The target was a DUF2294 domain-containing protein from Actinomycetota, or possibly one domain of it. The site was a largely helical face, bordered by a loop near the N-terminus, and the binder was a 119-residue nanobody, numbered here sequentially along its chain. All structures and effects on binding were a model's predictions, and none was measured.

Target sequence: MAIADGPLDGEALLSAITDAMIGLHERYYHRPPVTAKCQLMGDDLLACVLGSVYTDVEKTLIEIERAPIVQDNRNAFQRAMEGRFISAVETLSGRAVVLFISSHNIGPDLEVELFFFADPP

Starting nanobody: QVQLQESGGGLVQAGGSLRLSCAASGSIADFDVLGWYRQAPGKLRELVAAILDEDILYYADSVKGRFTISRDNAKNTVYLQMNSLKAEDTAVYYCNAPLYRGGRSYYYWGQGTQVTVSS

Predicted structure:
């Protein structure tokens, strides 16, 4: 019975990364995203889209026209958590991440995490 | 300079248990992620278990329910408790502790420890 060769691949990799993204959000915002989808595009771009990420407090702030407060908080969080996101993806994929781009939108409620991998050795 | 030291490997009969340790030294004590890998002769290295964040754990399907990863932050050490060992678990086990600093990832690998499971 062969043991799996190399790091995770295909569906196992995407499932593990999706679970990690959900877990990180739930831990730090105490609320998981309602939707989470990750896909490897070509050989070198991992894209994760998280939907319905705002907490009830954040939704209230958006409703009363204080969206810049929510934007500032989310931007600061993403900068602070960047290392955790990158490290999880590198560990699960066995590939180096050379660029991480994180963005969020007030309406519609979506967050995008993009991981660009280095060329294979 | 960070150094990693694996220990706890050895020869054990099938169905037995071993506990591996990965101790870090040097000036960098707070790793973001720590993982255990293994490599059997003629095979590629595979990820066995990882701590991705405090309560966010990963286990390969081949070891779920039998292996437990944990850490002791006071000792800067991570453990892999391996129970119900099978011949297929025979491999050199390595730890890995990537650290993200200044926009770059730094990779820290241990030297490896041999685990041999006899029938």
């Amino acid at each position: 019975m062969a043991i799996a060769d190399g790091p995770l691949d295909g569906e196992a990799l995407l499932s593990a990364i999706t679970d990690a993204m959900i877990g990180l959000h739930e831990r730090y915002y105490h609320r998981p995203p309602v939707t989470a989808k990750c896909q490897l595009m070509g050989d070198d771009l991992l894209a994760c889209v998280l939907g319905s990420v705002y907490t009830d407090v954040e939704k209230t702030l958006i409703e009363i026209e204080r969206a810049p407060i929510v934007q500032d908080n989310r931007n600061a969080f993403q900068r602070a958590m960047e290392g955790r996101f990158i490290s999880a993806v590198e560990t699960l994929s066995g590939r180096a991440v050379v660029l991480f781009i994180s963005s969020h939108n007030i309406g519609p409620d979506l967050e995008v995490e993009l991981f660009f991998f280095a060329d294979p050795p | 300079q960070v150094q990693l030291q694996e220990s706890g490997g050895g020869l054990v009969q099938a169905g037995g248990s071993l506990r591996l340790s990965c101790a870090a030294s040097g000036s960098i004590a707070d790793f973001d992620v720590l993982g255990w890998y293994r490599q059997a002769p003629g095979k590629l290295r595979e990820l066995v278990a990882a701590i991705l964040d405090e309560d966010i754990l990963y286990y390969a399907d081949s070891v779920k329910g039998r292996f437990t990863i944990s850490r002791d932050n006071a000792k800067n050490t991570v453990y892999l408790q391996m129970n119900s060992l099978k011949a297929e678990d025979t491999a050199v086990y390595y730890c890995n502790a990537p650290l993200y600093r200044g926009g770059r990832s730094y990779y820290y690998w241990g030297q490896g420890t041999q685990v041999t499971v006899s029938s």

At the outset, the nanobody's CDR2 lay across the target's Leu24, Arg27 and Leu92, CDR1 and CDR3 met the helix running from target Glu82 to Thr91, and the framework touched the N-terminal loop. Each set of mutations was made in the best nanobody so far, called the working design.

The variant carrying Ile56Val and Tyr107His behaved in the model as an improved binder. In CDR2, the smaller valine kept isoleucine's contacts with target Gly23 and Leu24, while the nanobody's Leu52 now reached target Ala20. In CDR3, histidine preserved the hydrogen bond to target Glu90 and also met Ile3. Neither mutation could be credited alone, and both were carried forward.

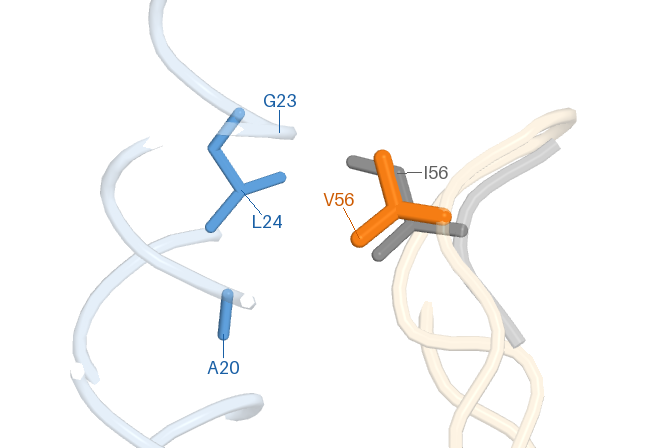
Ile56Val beside target Ala20, Gly23 and Leu24, with the old side chain in gray, the new one in orange and target residues in blue. The close-ups each come from a single predicted structure, whose polar contacts are dashed; the text goes by what most predictions agree on, which may be fewer bonds.

Tyr58Phe and Pro98Arg were tried next, and predicted binding rose. Phenylalanine retained the contacts with target Leu8, Ala16 and Leu92, a nonpolar patch with little apparent use for a hydroxyl. In CDR3, arginine added a salt bridge to target Glu90 and a hydrogen bond to Thr91, although the nanobody's His107 lost its contacts. This became the working design.

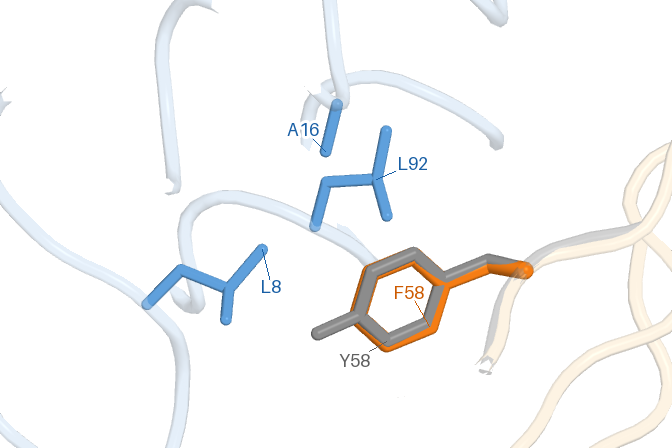
Tyr58Phe with target Leu8, Ala16 and Leu92.

For Asp32Val, Glu54Ile, Arg98Asn and Tyr100Asp, the model expected binding to fall sharply. It could not place the nanobody reliably, so only the old contacts offered clues. The mutations removed side chains that had hydrogen-bonded to target Ser87, paired with Arg27 and Glu90, and covered Gly83 and Ile86. The design was set aside.

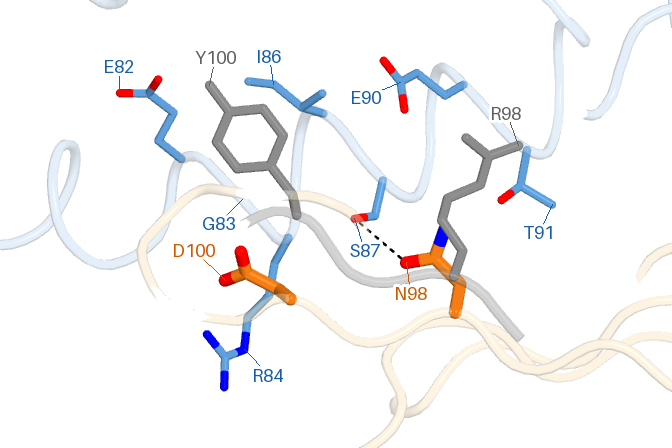
Arg98Asn and Tyr100Asp near target Gly83, Ile86, Ser87, Glu90 and Thr91.

The mutant with Val33Thr, Glu54Leu, Val56Glu and Arg98Ser was predicted to bind far less avidly than the working design, and was dropped. Threonine in CDR1 gained a hydrogen bond to target Thr91, but the salt bridges from positions 54 and 98 disappeared. Glu56 gave up target Gly23 and Leu24 for a hydrogen bond to the Ala20 backbone. Placing a charge by that nonpolar surface may have been costly.

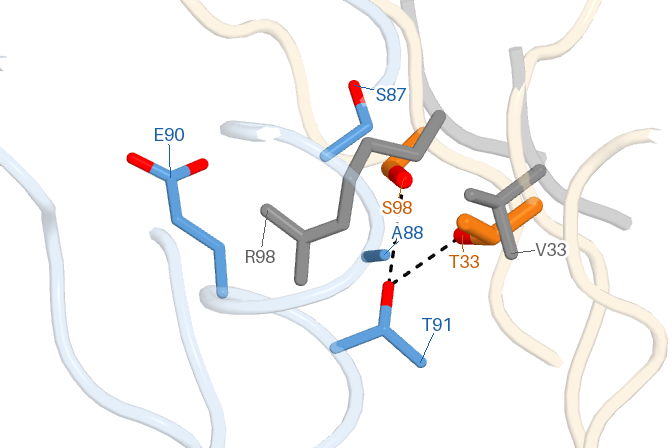
Val33Thr and Arg98Ser with target Ser87, Ala88, Glu90 and Thr91.

Asp32His with Ser105Ala left the modelled complex about as stable as before. Histidine kept aspartate's hydrogen bond to target Ser87 and extended to Gly83 and Arg84, whereas alanine could not make serine's hydrogen bond to target Glu90. The changes either offset each other or mattered little, and neither was kept.

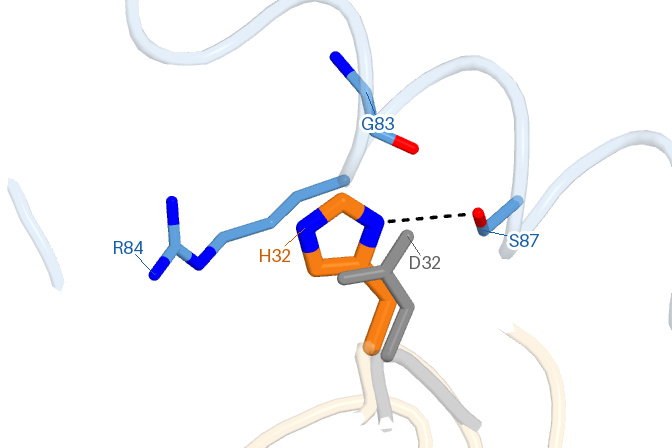
Asp32His with target Gly83, Arg84 and Ser87.

With Val56Ala and Phe58Leu in place, predicted binding was much weaker, and no dependable arrangement of the complex emerged. Both mutations shrank nonpolar CDR2 side chains, one formerly against target Gly23 and Leu24, the other against Leu8, Ala16 and Leu92. They probably left too little bulk to fill these surfaces, and were discarded.

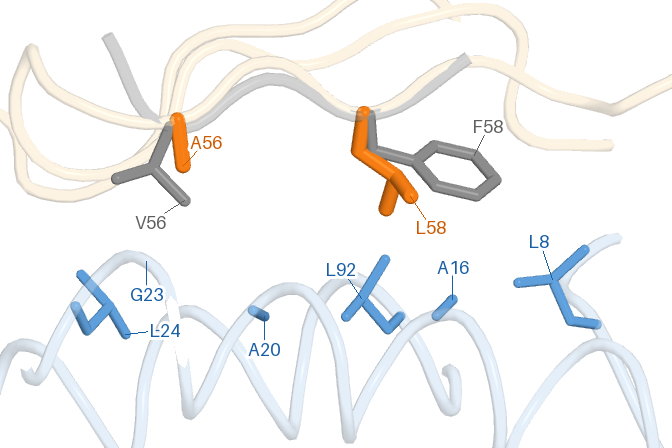
Phe58Leu and Val56Ala, laid onto the earlier design's pose, with target Leu8, Ala16, Gly23, Leu24 and Leu92.

The Asp32Ser and Ser105Lys variant behaved computationally as the working design's equal. Lysine replaced a hydrogen bond to target Glu90 with a salt bridge and reached the backbone of target Val97. Ser32, however, only grazed target Ser87, and the framework's Arg45 lost its backbone hydrogen bond to target Gly6. The new charge pair came with no net gain, and the working design stood.

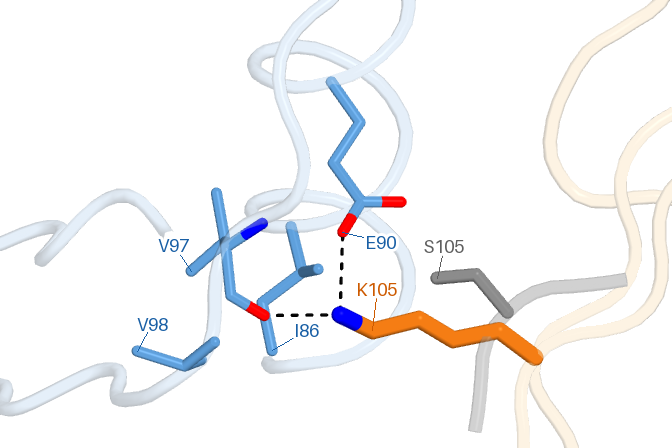
Ser105Lys with target Ile86, Glu90 and Val97.

When Phe31Met, Leu52Phe, Glu54Gln and Arg98Ser were tried, binding rose according to the model. Phe52 held leucine's contacts with target Ala88, Thr91 and Leu92 and also spanned to Ala20, plausibly filling the space between the helices better. Gln54 stayed against target Arg27, while neighboring Asp55 took over the salt bridge. Ser98 gave up the pairing with target Glu90, which was evidently dispensable here, and position 31 made no lasting contact before or after. All four mutations entered the working design.

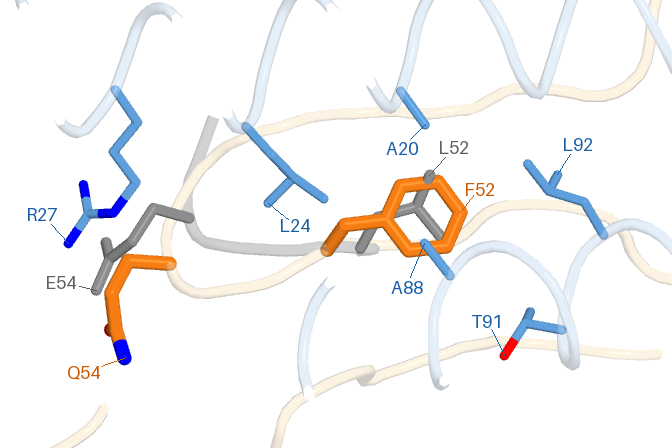
Leu52Phe and Glu54Gln with target Ala20, Arg27, Ala88, Thr91 and Leu92.

For Asp55Glu, Ser98Asn, Leu99Tyr and Tyr100Lys, the model expected a steep fall in binding. Lys100 paired with target Glu90 but abandoned Glu82 and Gly83, and Glu55 lost the salt bridge to target Arg27. Asn98 hydrogen-bonded to target Thr91, while position 99 remained marginal. The nanobody shifted, pulling Phe52 off target Ala20, Thr91 and Leu92. The new polar contacts apparently could not compensate, and the design was rejected.

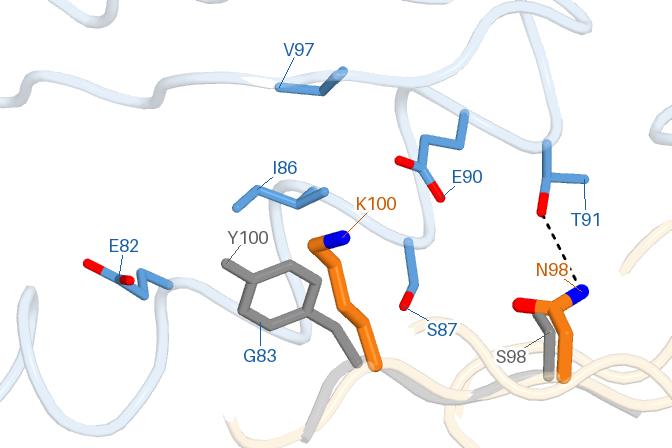
Tyr100Lys and Ser98Asn with target Glu82, Gly83, Ile86, Glu90 and Thr91.

The mutant combining Asp32Ile, Val33Asn, Phe52Trp and Tyr100Asn was expected to bind far less avidly, and went no further. The model found no convincing placement for it. All four original side chains had rested on the target helix bearing Ser87 and Thr91, so changes in their size and polarity may have spoiled the fit at several points at once.

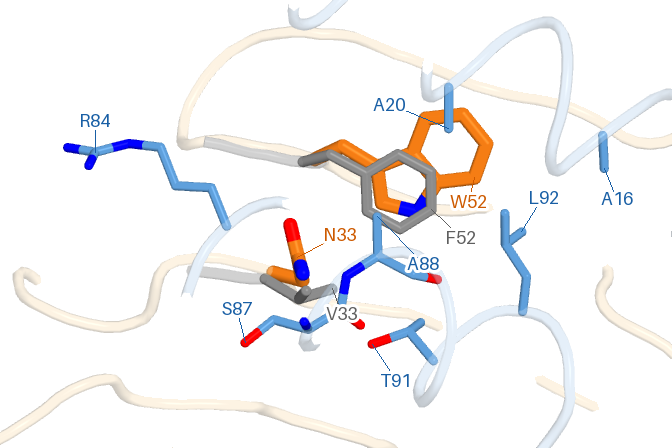
Phe52Trp and Val33Asn near target Ala20, Ser87, Ala88, Thr91 and Leu92.

Phe52Tyr with Ser98Asn strongly destabilized the predicted complex and was not retained. Tyr52 still met target Ala88 and Leu92 but lost Thr91, to which Asn98 now hydrogen-bonded, and it kept the contact with Ala20. Burying a hydroxyl among nonpolar groups could have been the penalty. However, every design containing Asn98 had fared badly, and these modest contact changes did not settle the cause.

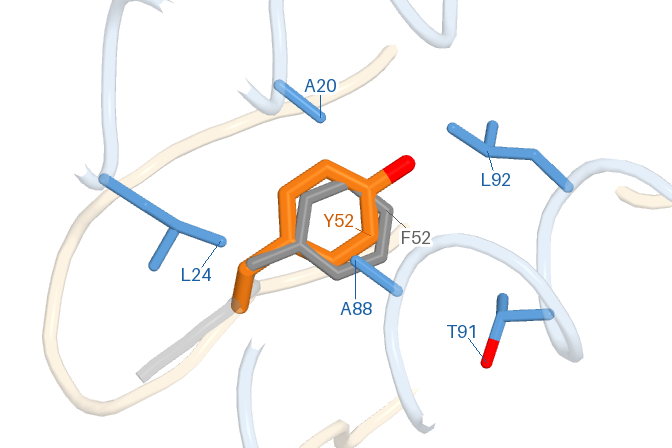
Phe52Tyr with target Ala20, Ala88, Thr91 and Leu92.

With Asp55Glu and Phe58Val in place, modelled binding was far weaker. Glu55 maintained the salt bridge to target Arg27, but Val58 left target Leu8 and Leu92 and lay against Ala16, Asp19 and Ala20. The nanobody shifted, and its Leu47 and Phe52 lost target Thr91. Valine seemed too short to bridge the patch that the ring had covered, and both mutations were dropped.

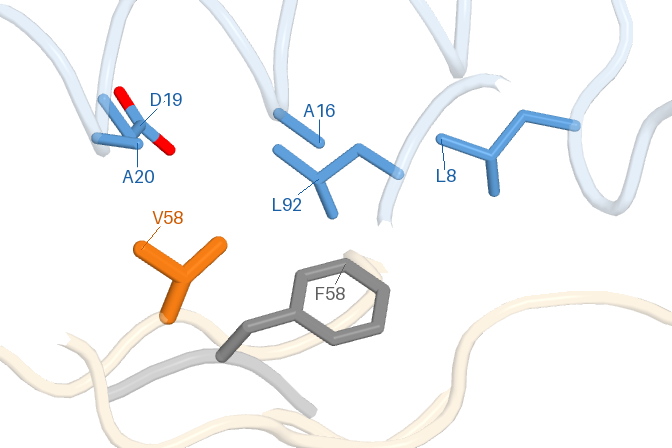
Phe58Val with target Leu8, Ala16, Asp19, Ala20 and Leu92.

The Phe52His and Asp53Ile variant behaved in the model as a severely compromised binder and was discarded. The smaller, more polar histidine lost target Ala20 and Thr91. Asp53 had formed salt bridges with target Arg27 and Arg84 and a hydrogen bond with Tyr28. Isoleucine touched the same residues but could supply none of these bonds, presumably leaving the arginines less well compensated.

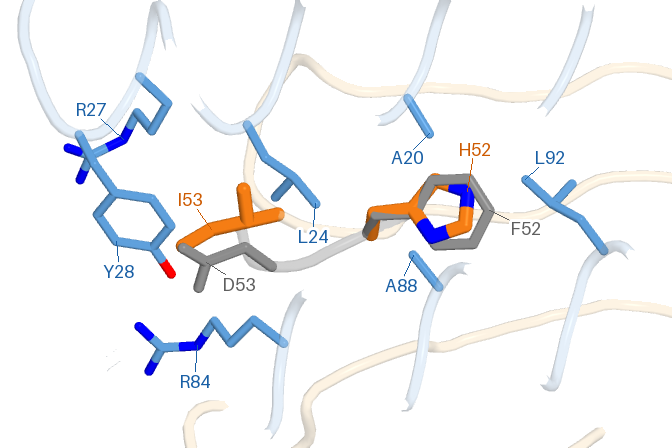
Asp53Ile and Phe52His with target Ala20, Arg27, Tyr28, Arg84, Ala88 and Leu92.

Asp30Gly, Ser98Ala, Leu99Thr and His107Tyr were tried together, and predicted binding held steady. The first three changed positions that had little or no contact with the target. Tyr107 gained a hydrogen bond to target Glu90 and a contact with Ile3, while the nanobody's Tyr100 lost its backbone hydrogen bond to target Ser87. These peripheral positions appeared tolerant, and the working design was unchanged.

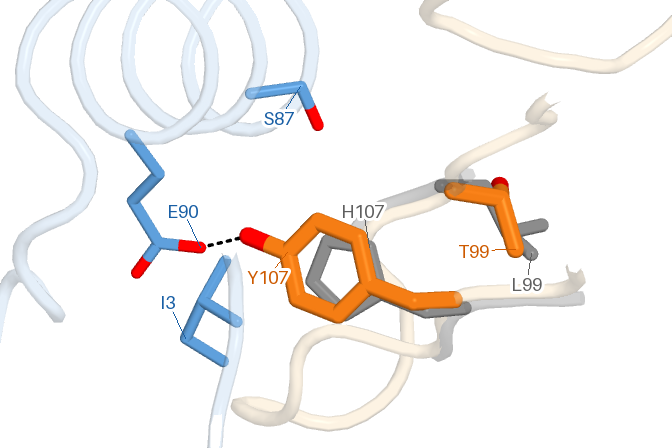
His107Tyr and Leu99Thr with target Ile3, Ser87 and Glu90.

For Asp32Gly, Phe52Trp, Phe58Pro and Ser98Arg, the model expected binding to fall steeply. The nanobody adopted a different orientation, with Trp52 displaced to target Gly83, Arg84 and Ser87, Pro58 beside target Ala2, and Gly32 out of steady contact. Arg98 regained the salt bridge to target Glu90, but this seemingly could not replace the lost nonpolar contacts of CDR2. The design was set aside.

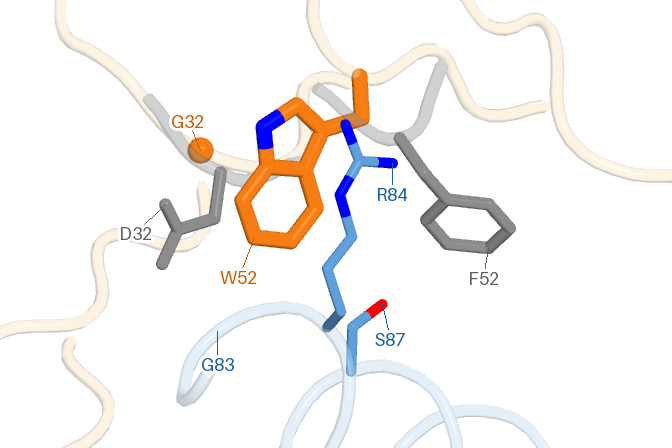
Phe52Trp and Asp32Gly with target Gly83, Arg84 and Ser87, the old binder laid onto the new pose.

The Phe58Asn and Tyr100Leu mutant was predicted to bind much less avidly, and was not kept. No reliable complex was obtained. Asparagine was probably a poor partner for target Leu8, Ala16 and Leu92, and leucine lacked the flat ring that had lain over target Glu82, Gly83 and Ile86.

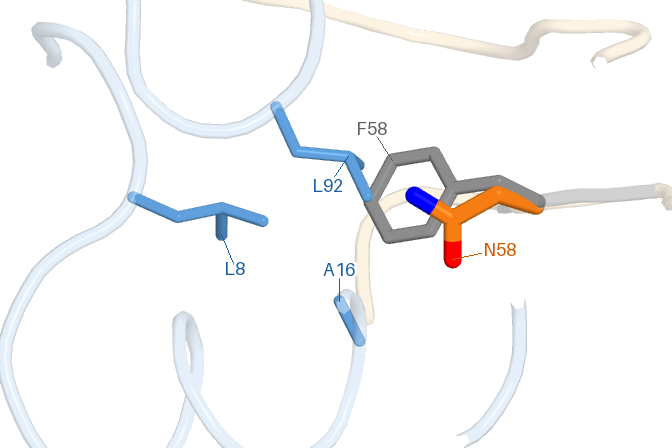
Phe58Asn, laid onto the earlier design's pose, with target Leu8, Ala16 and Leu92.

The best design overall was therefore the eighth, which differed from the start by Phe31Met, Leu52Phe, Glu54Gln, Ile56Val, Tyr58Phe, Pro98Ser and Tyr107His. It was predicted to bind far better than the starting nanobody, through a confidently modelled interface.

Final nanobody: QVQLQESGGGLVQAGGSLRLSCAASGSIADMDVLGWYRQAPGKLRELVAAIFDQDVLFYADSVKGRFTISRDNAKNTVYLQMNSLKAEDTAVYYCNASLYRGGRSYHYWGQGTQVTVSS

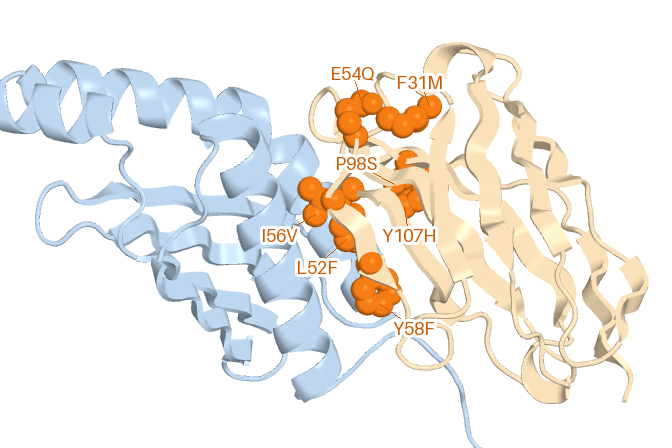
The whole final complex, with the target in pale blue, the nanobody in pale orange and side chains that differ from the start as orange spheres.

Because mutations always came in groups, the lessons for single positions were inferences. The predictions favored a nonpolar CDR2 core, with phenylalanine at 52 against target Ala20, Ala88, Thr91 and Leu92, phenylalanine at 58 against target Leu8, Ala16 and Leu92, and valine at 56 against target Gly23 and Leu24. Beside this core they favored acidic groups, with Asp53 between target Arg27 and Arg84 and Asp55 facing Arg27. Along the target's Ser87 helix, they favored keeping the nanobody's Val33 and Tyr100, with a polar side chain at 32.

Positions 30, 99, 105 and 107 appeared more forgiving, and a salt bridge to target Glu90 was optional. The changes to avoid, all seen only in designs with much weaker predicted binding, were a nonaromatic residue at 58, tryptophan or a polar ring at 52, alanine or glutamate at 56, asparagine at 98, and replacement of Val33, Asp53, Asp55 or Tyr100.